Mutations in a nanobody designed against FlgF

The target is FlgF, a rod protein of the flagellar basal body, from a Deltaproteobacteria bacterium. The site combines hydrophobic and charged residues on its strands with neighbouring loops and a helical segment.

Target sequence: MKTEFASGIVTAALAIEKKMRIIADNVANINTPGYKKEIAVFSSRPFAQATLLVEMKGELDLRQGPLQSTGNPFDMAIGSEGFFVLQGPEGIRYTRKGSFRLDPEGYLVTADGHYVMGRNGRIMVEGKAFVVDEQGDVLVDGEPVDTLRIVSFPKGASLLREGHGLFRYEGDEGLIEEVEAPMVKQGFLEGSNVEGVEEMVELIETSRLFEAYQKVLQTMDEMADEAIRTIARI

Starting nanobody sequence: EVQLVESGGGLVQPGGSLRLSCAASGFTFSNFAMSWVRQAPGKGLEWIGRIEIGGDTKYNPSLQSLVTISRDNSKNTLYLQMNSLRAEDTATYYCARNRLLSDEMDYWGQGTTVTVSS

Structure prediction before any mutation:
Amino acid sequence: MKTEFASGIVTAALAIEKKMRIIADNVANINTPGYKKEIAVFSSRPFAQATLLVEMKGELDLRQGPLQSTGNPFDMAIGSEGFFVLQGPEGIRYTRKGSFRLDPEGYLVTADGHYVMGRNGRIMVEGKAFVVDEQGDVLVDGEPVDTLRIVSFPKGASLLREGHGLFRYEGDEGLIEEVEAPMVKQGFLEGSNVEGVEEMVELIETSRLFEAYQKVLQTMDEMADEAIRTIARI
Amino acid sequence: EVQLVESGGGLVQPGGSLRLSCAASGFTFSNFAMSWVRQAPGKGLEWIGRIEIGGDTKYNPSLQSLVTISRDNSKNTLYLQMNSLRAEDTATYYCARNRLLSDEMDYWGQGTTVTVSS
């Protein structure tokens, strides 16, 4: 076997292994509010003469998950594209998980204490009646307080998943856009966009493919060992 | 590319008023807080104030009674209204874009010069 052909098989096997990790992570988060599944995207590039290297990367599937009524006035979902803007100790973060609460000072925060940002900064809720309308306008006791900041990213944007439903954006801040019609639904949470049965089928099929590549690599290794022993007899 | 272009500077008499404009392009203007900063001849930079994307403003306490910052997101334009101008207000006036959720200013205009003189 040529070294270039073996390298092509190894890179394909590594890409399939990474795909299995992506699918497993999706399955593990089927019940995680606001979770956006990762999709394996494969590509190939020339390597040496007629050999192609297979590469795989994960891309986020940003399609909306199902909305689930919770009846909690501090739960909300974005009915359009877009993300809530959060301020945390390590900087700006983004989320689709609209599970919020009040901190001891009355600011709207996530469970982890990240501030939910409005168009004028952190949102203070001083009052009993907390209402958020479909445009994201926040009213407390009937008085306007602020508007939720809901943003979208350019196509192909680098969104890095950070756990707990958080994303980080590392692109040009000037390309981020306000979402004008976010269709916010107070009293709802967005569920995961993972389709459990389909994801499990994908895992099984990917596992079979990985095993096939491992068998090819094992066979190639055995053939190389036999060639070495044959040459050494001379 | 990000561009900020100030205009409206010039010569004005003491006690007069002036409105400066800053035309923004190359970014989504409505998503950024914006600041005004000035530099008198031979002096350091002096922060004037900022305006949030929702319209709330914060000013340098020493200038608060003399200035008003506004914005028109439909025209991608930032404004600085100055009243009761004095000779000490002679300076080059800059608009600047604030980084998202930060006091840091990442892009600056070339400035427009205001001279207050009789």

Numbering is sequential along each chain and follows no antibody scheme. All structures and binding outcomes here come from computation, and none has been measured.

In the starting design, the binder's CDR1 meets target R149, I176 and E178 through N31, and target E173 and G174 through F32. CDR2 lies along the target loop carrying R119 and N120. In CDR3, R99 forms a salt bridge with target E173, while L100 and L101 rest against target I92.

Trial 1. T28I in CDR1 and I53E in CDR2 together give a large predicted loss relative to the starting design. Binder T28 only grazes target G174 and I176, whereas I53 lies against target R119 and R149. Glutamate might seem a good partner for these arginines, but the variant cannot be placed reliably. Losing nonpolar contact with the arginine stems is a possible cause, although the mutations are not tested separately.

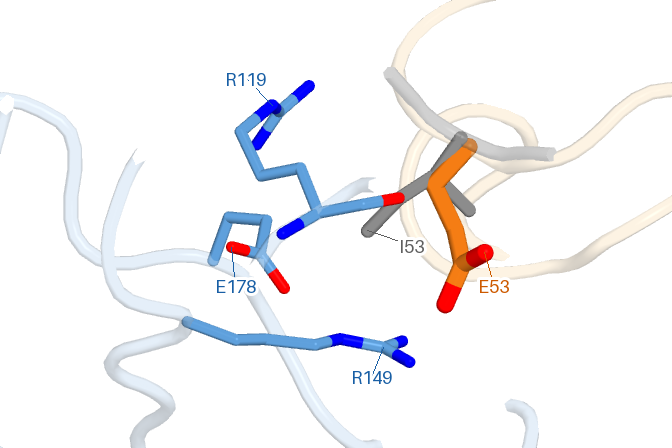
I53E laid onto the earlier design's pose, with the old side chain gray, the new one orange, and target R119, R149 and E178 blue. Each close-up shows one of several predicted models, with close polar atoms joined by dashes; the text goes by what most predictions agree on, which may be fewer bonds.

Trial 2. The CDR3 pair R99S and L101Y is predicted to be severely damaging. In the running best, R99 pairs with target E173 and L101 touches target I92 and M117. Serine cannot keep the salt bridge, and tyrosine needs more room than leucine. With no dependable model of the complex, this trial alone cannot show which matters.

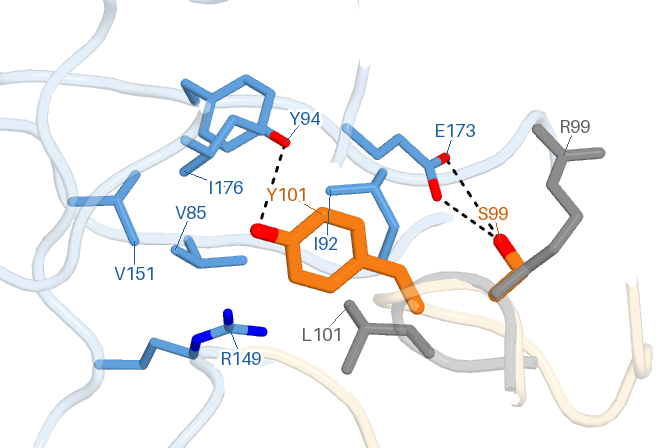
L101Y and R99S, shown with target residues including V85, I92, R149 and E173.

Trial 3. L101Y alone is predicted to be advantageous and enters the running best. Tyrosine retains the leucine's contacts with target I92 and M117 and extends to V85 and G121. Its side chain hydrogen-bonds to target R149 and the backbone of G118, and its own backbone bonds to Q87. Binder I53 also gains a backbone hydrogen bond to target R119. A ring tipped with a hydroxyl appears to suit this hydrophobic patch with polar edges. The result also implicates R99S in the preceding loss.

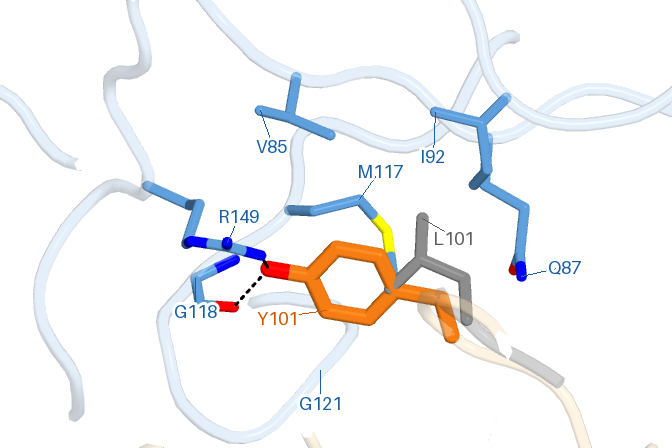
L101Y among target V85, Q87, I92, M117, G118, G121 and R149.

Trial 4. G54H, in CDR2, brings a large predicted loss. The glycine backbone hydrogen-bonds to the backbone of target R119 and to N120, so the chains approach closely here. The histidine variant has no trustworthy placement. Its ring may crowd the target loop, or CDR2 may need a conformation that glycine adopts most easily.

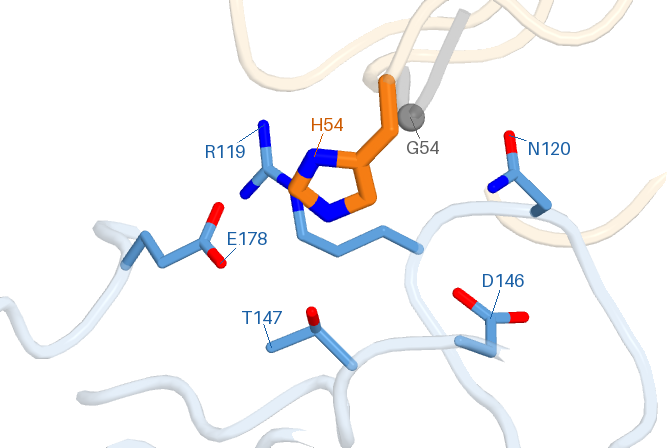
G54H overlaid on the earlier design's pose, near target R119, N120, D146 and T147.

Trial 5. Combining I53V and D56N in CDR2 yields a predicted gain, and both join Y101 in the running best. The smaller valine stays against target R119 and bonds to it backbone to backbone, though it no longer touches R149 in this model. N56 keeps the aspartate's packing and backbone hydrogen bond with target N120. A closer fit of the loops or the removal of a negative charge could be responsible, and neither mutation can be credited alone.

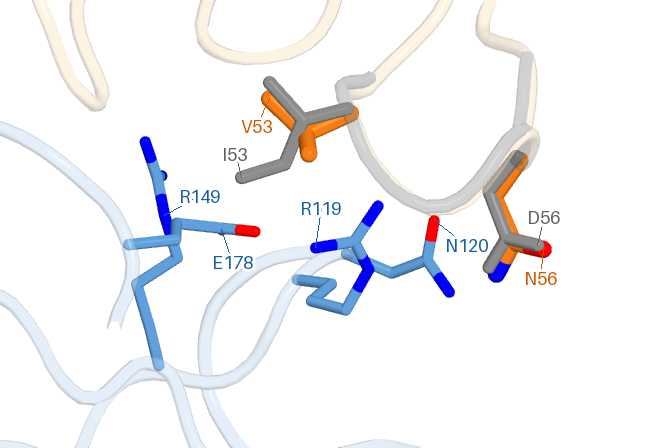
I53V and D56N beside target R119, N120, R149 and E178.

Trial 6. N56Y in CDR2 with L100P in CDR3 is predicted to be highly damaging. In the running best, N56 lies against target N120 and L100 against target E173, each also bonding to its partner through the backbone. The variant's binding position is uncertain. Proline lacks an amide hydrogen and restricts the backbone, which could break the bond to E173, but the tyrosine may also be at fault.

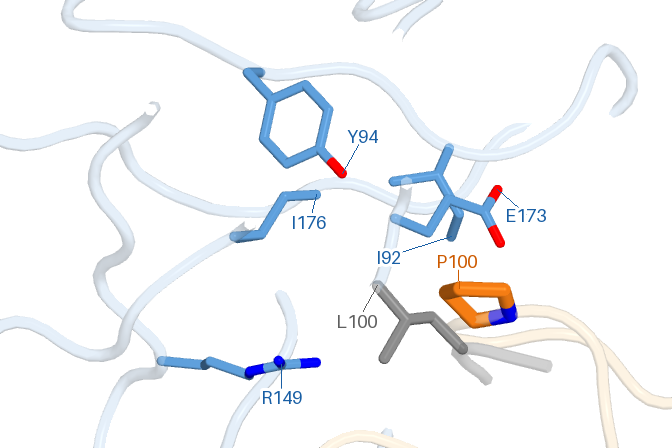
L100P with target I92, Y94, R149, E173 and I176.

Trial 7. G54D produces a large predicted loss. No reliable complex emerges to show whether the glycine's hydrogen bonds to target R119 and N120 survive. Aspartate fares badly despite the nearby arginine, suggesting that space or backbone shape matters more here than complementary charge.

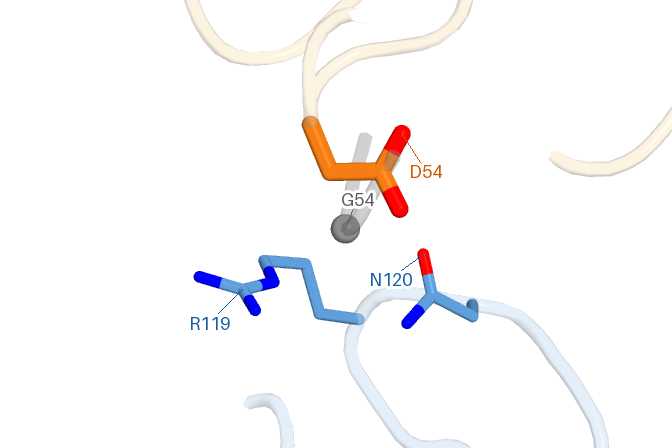
G54D next to target R119 and N120.

Trial 8. V53A is predicted to be damaging, and valine is retained. Alanine preserves the packing and the backbone pairing with target R119, and adds a further hydrogen bond to it. Binder F27 and T28 also gain contacts with target G174. These contacts do not explain the loss, though a methyl group may simply bury too little surface.

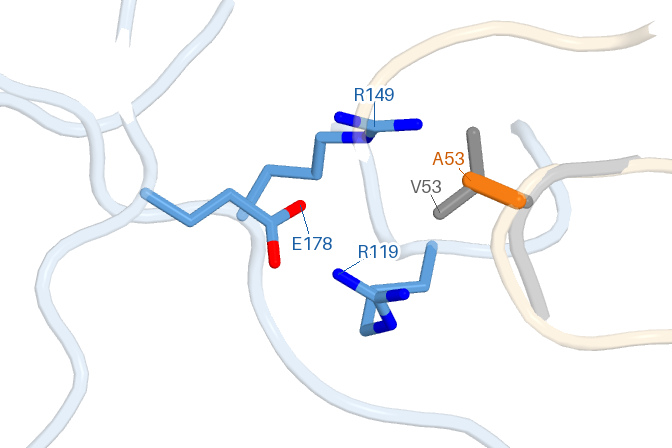
V53A with target R119, R149 and E178.

Trial 9. For G54L, the predicted loss is large. Where glycine bonds closely to target R119 and N120, leucine leaves the binder without a credible docked position. Aromatic, acidic and aliphatic replacements have now all fared poorly, which supports the inference that this position is best left without a side chain.

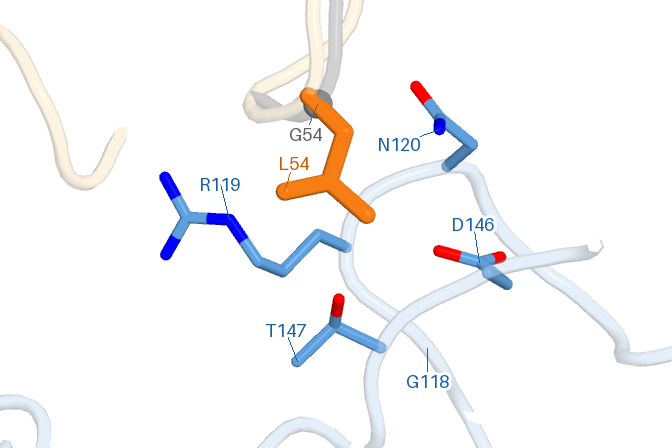
G54L superimposed on the earlier design's pose, with target G118, R119, N120, D146 and T147.

Trial 10. E52R and G55D, both in CDR2, are together predicted to be strongly damaging. Binder E52 rests against target N120, and the G55 backbone hydrogen-bonds to the same residue. The new contacts cannot be modelled with confidence. Reversing a charge near target R119 could be unfavorable, as could restricting another glycine in this loop.

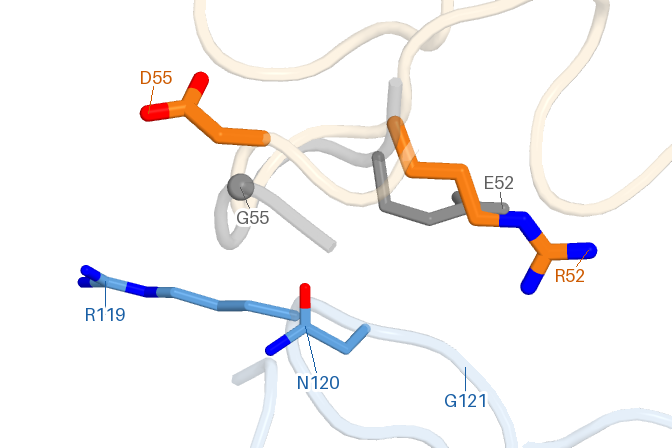
E52R and G55D alongside target R119, N120 and G121.

Trial 11. Pairing E52F with N56Y results in a large predicted loss. Both original side chains are polar and lie against target N120, and the variant has no well-defined binding position. Bulky rings may fit poorly around this small polar residue, but their individual effects are unresolved here.

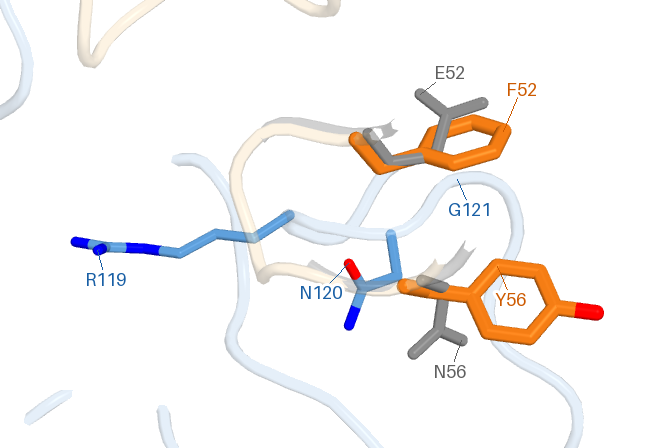
E52F and N56Y around target R119, N120 and G121.

Trial 12. N56Y by itself is predicted to be severely damaging. Tyrosine keeps both the packing and the backbone hydrogen bond with target N120, so the contacts offer no explanation. This mutation could nevertheless account for the losses in trials 6 and 11, leaving the effects of L100P and E52F unknown.

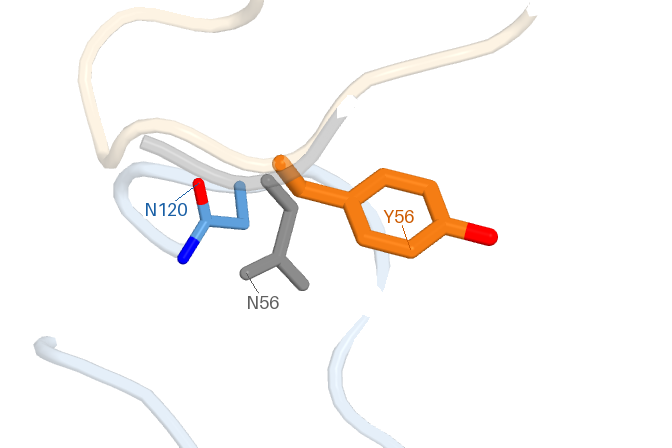
N56Y beside target N120.

Trial 13. L100W, in CDR3, gives a predicted gain and is carried into the running best. Leucine at this stage contacts only target E173. Tryptophan keeps that packing and the backbone hydrogen bond while reaching target R149, V151 and I176, and binder Y101 now also leans on R149. The broad indole probably covers hydrophobic surface and an arginine stem that leucine cannot span.

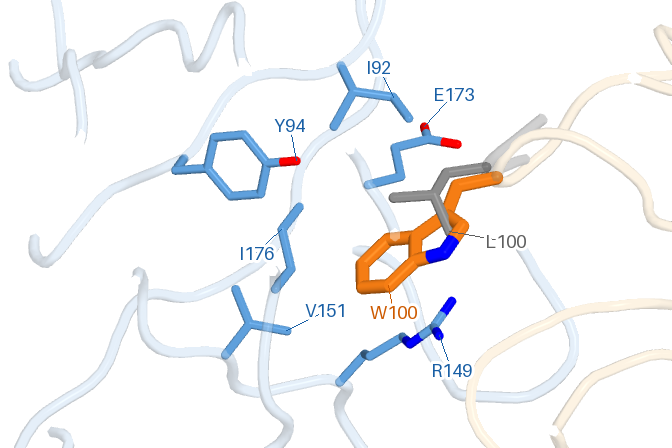
L100W among target residues including R149, V151, E173 and I176.

Trial 14. E52Y in CDR2 and W100H in CDR3 lead to a large predicted loss. They alter the residue resting on target N120 and the one spanning target R149, V151, E173 and I176, and the resulting complex is too uncertain to interpret. The smaller, more polar histidine probably covers less of the hydrophobic patch, although tyrosine at position 52 may contribute.

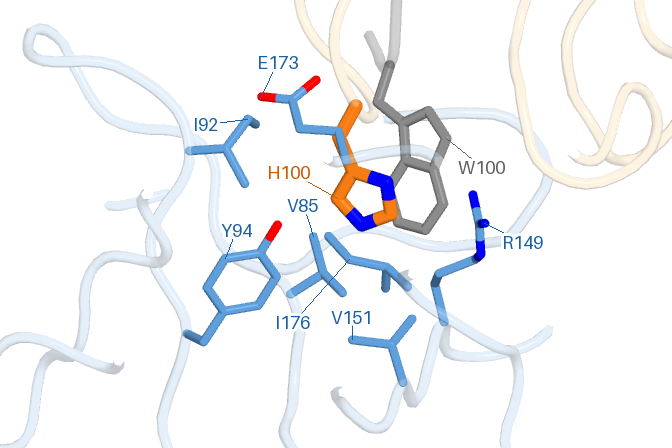
W100H with target residues including I92, R149, V151, E173 and I176.

Trial 15. E52Q with the reversion Y101L is predicted to be highly damaging. Q52 still touches target N120. L101 keeps contact with target I92 and R149 and the backbone bond to Q87, but loses the tyrosine's packing against M117 and G121 and its hydrogen bonds to G118 and R149. Binder W100 gives up its backbone bond to target E173 while gaining contact with I92 and a hydrogen bond to Y94. Removal of the tyrosine is the likelier cause, in line with trial 3, but an effect of E52Q is not excluded.

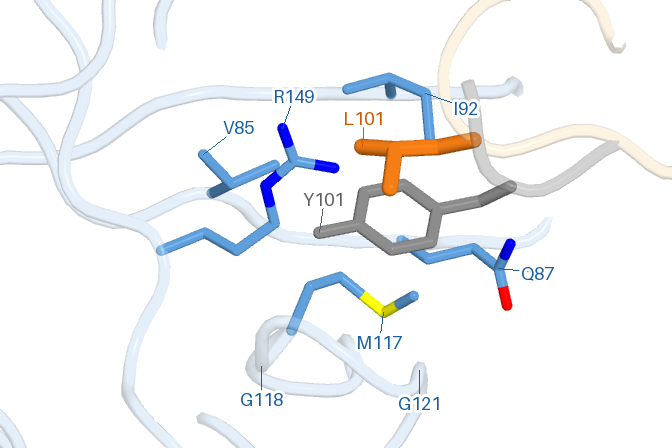
Y101L among target V85, Q87, I92, M117, G118, G121 and R149.

The best design overall is that of trial 13, carrying I53V, D56N, L100W and L101Y. It represents a large predicted gain over the start, and its interface is modelled with confidence.

Final nanobody sequence: EVQLVESGGGLVQPGGSLRLSCAASGFTFSNFAMSWVRQAPGKGLEWIGRIEVGGNTKYNPSLQSLVTISRDNSKNTLYLQMNSLRAEDTATYYCARNRWYSDEMDYWGQGTTVTVSS

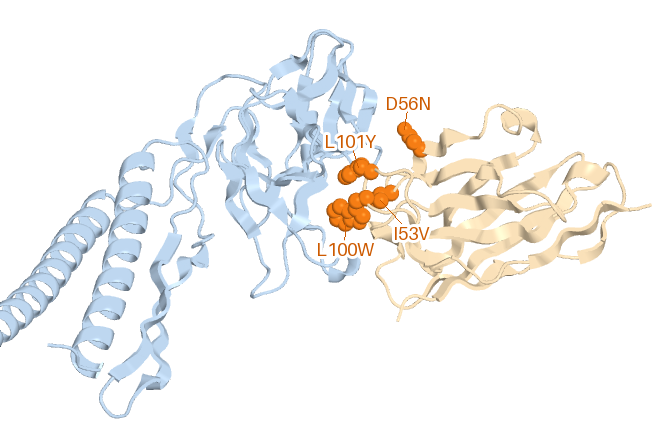
The whole final complex, with the target pale blue, the binder pale orange and the side chains changed by I53V, D56N, L100W and L101Y as orange spheres.

Against this site, the predictions favor large aromatic residues in CDR3. Tryptophan at binder position 100 spans target R149, V151, E173 and I176, while tyrosine at 101 covers I92 and M117 and hydrogen-bonds to G118 and R149. In CDR2 they favor a compact loop whose backbone bonds to target R119 and N120, with glycine at 54 and with valine at 53 and asparagine at 56 as a pair. Binder N31 and F32 complete the interface but are untested.

The predictions argue against a side chain at 54, alanine at 53 and tyrosine at 56. Serine at 99 also appears unfavorable, although the R99 salt bridge is absent from the final interface. Keeping binder E52 and G55 is the cautious choice, since their replacements occur only in combinations, all predicted to be damaging.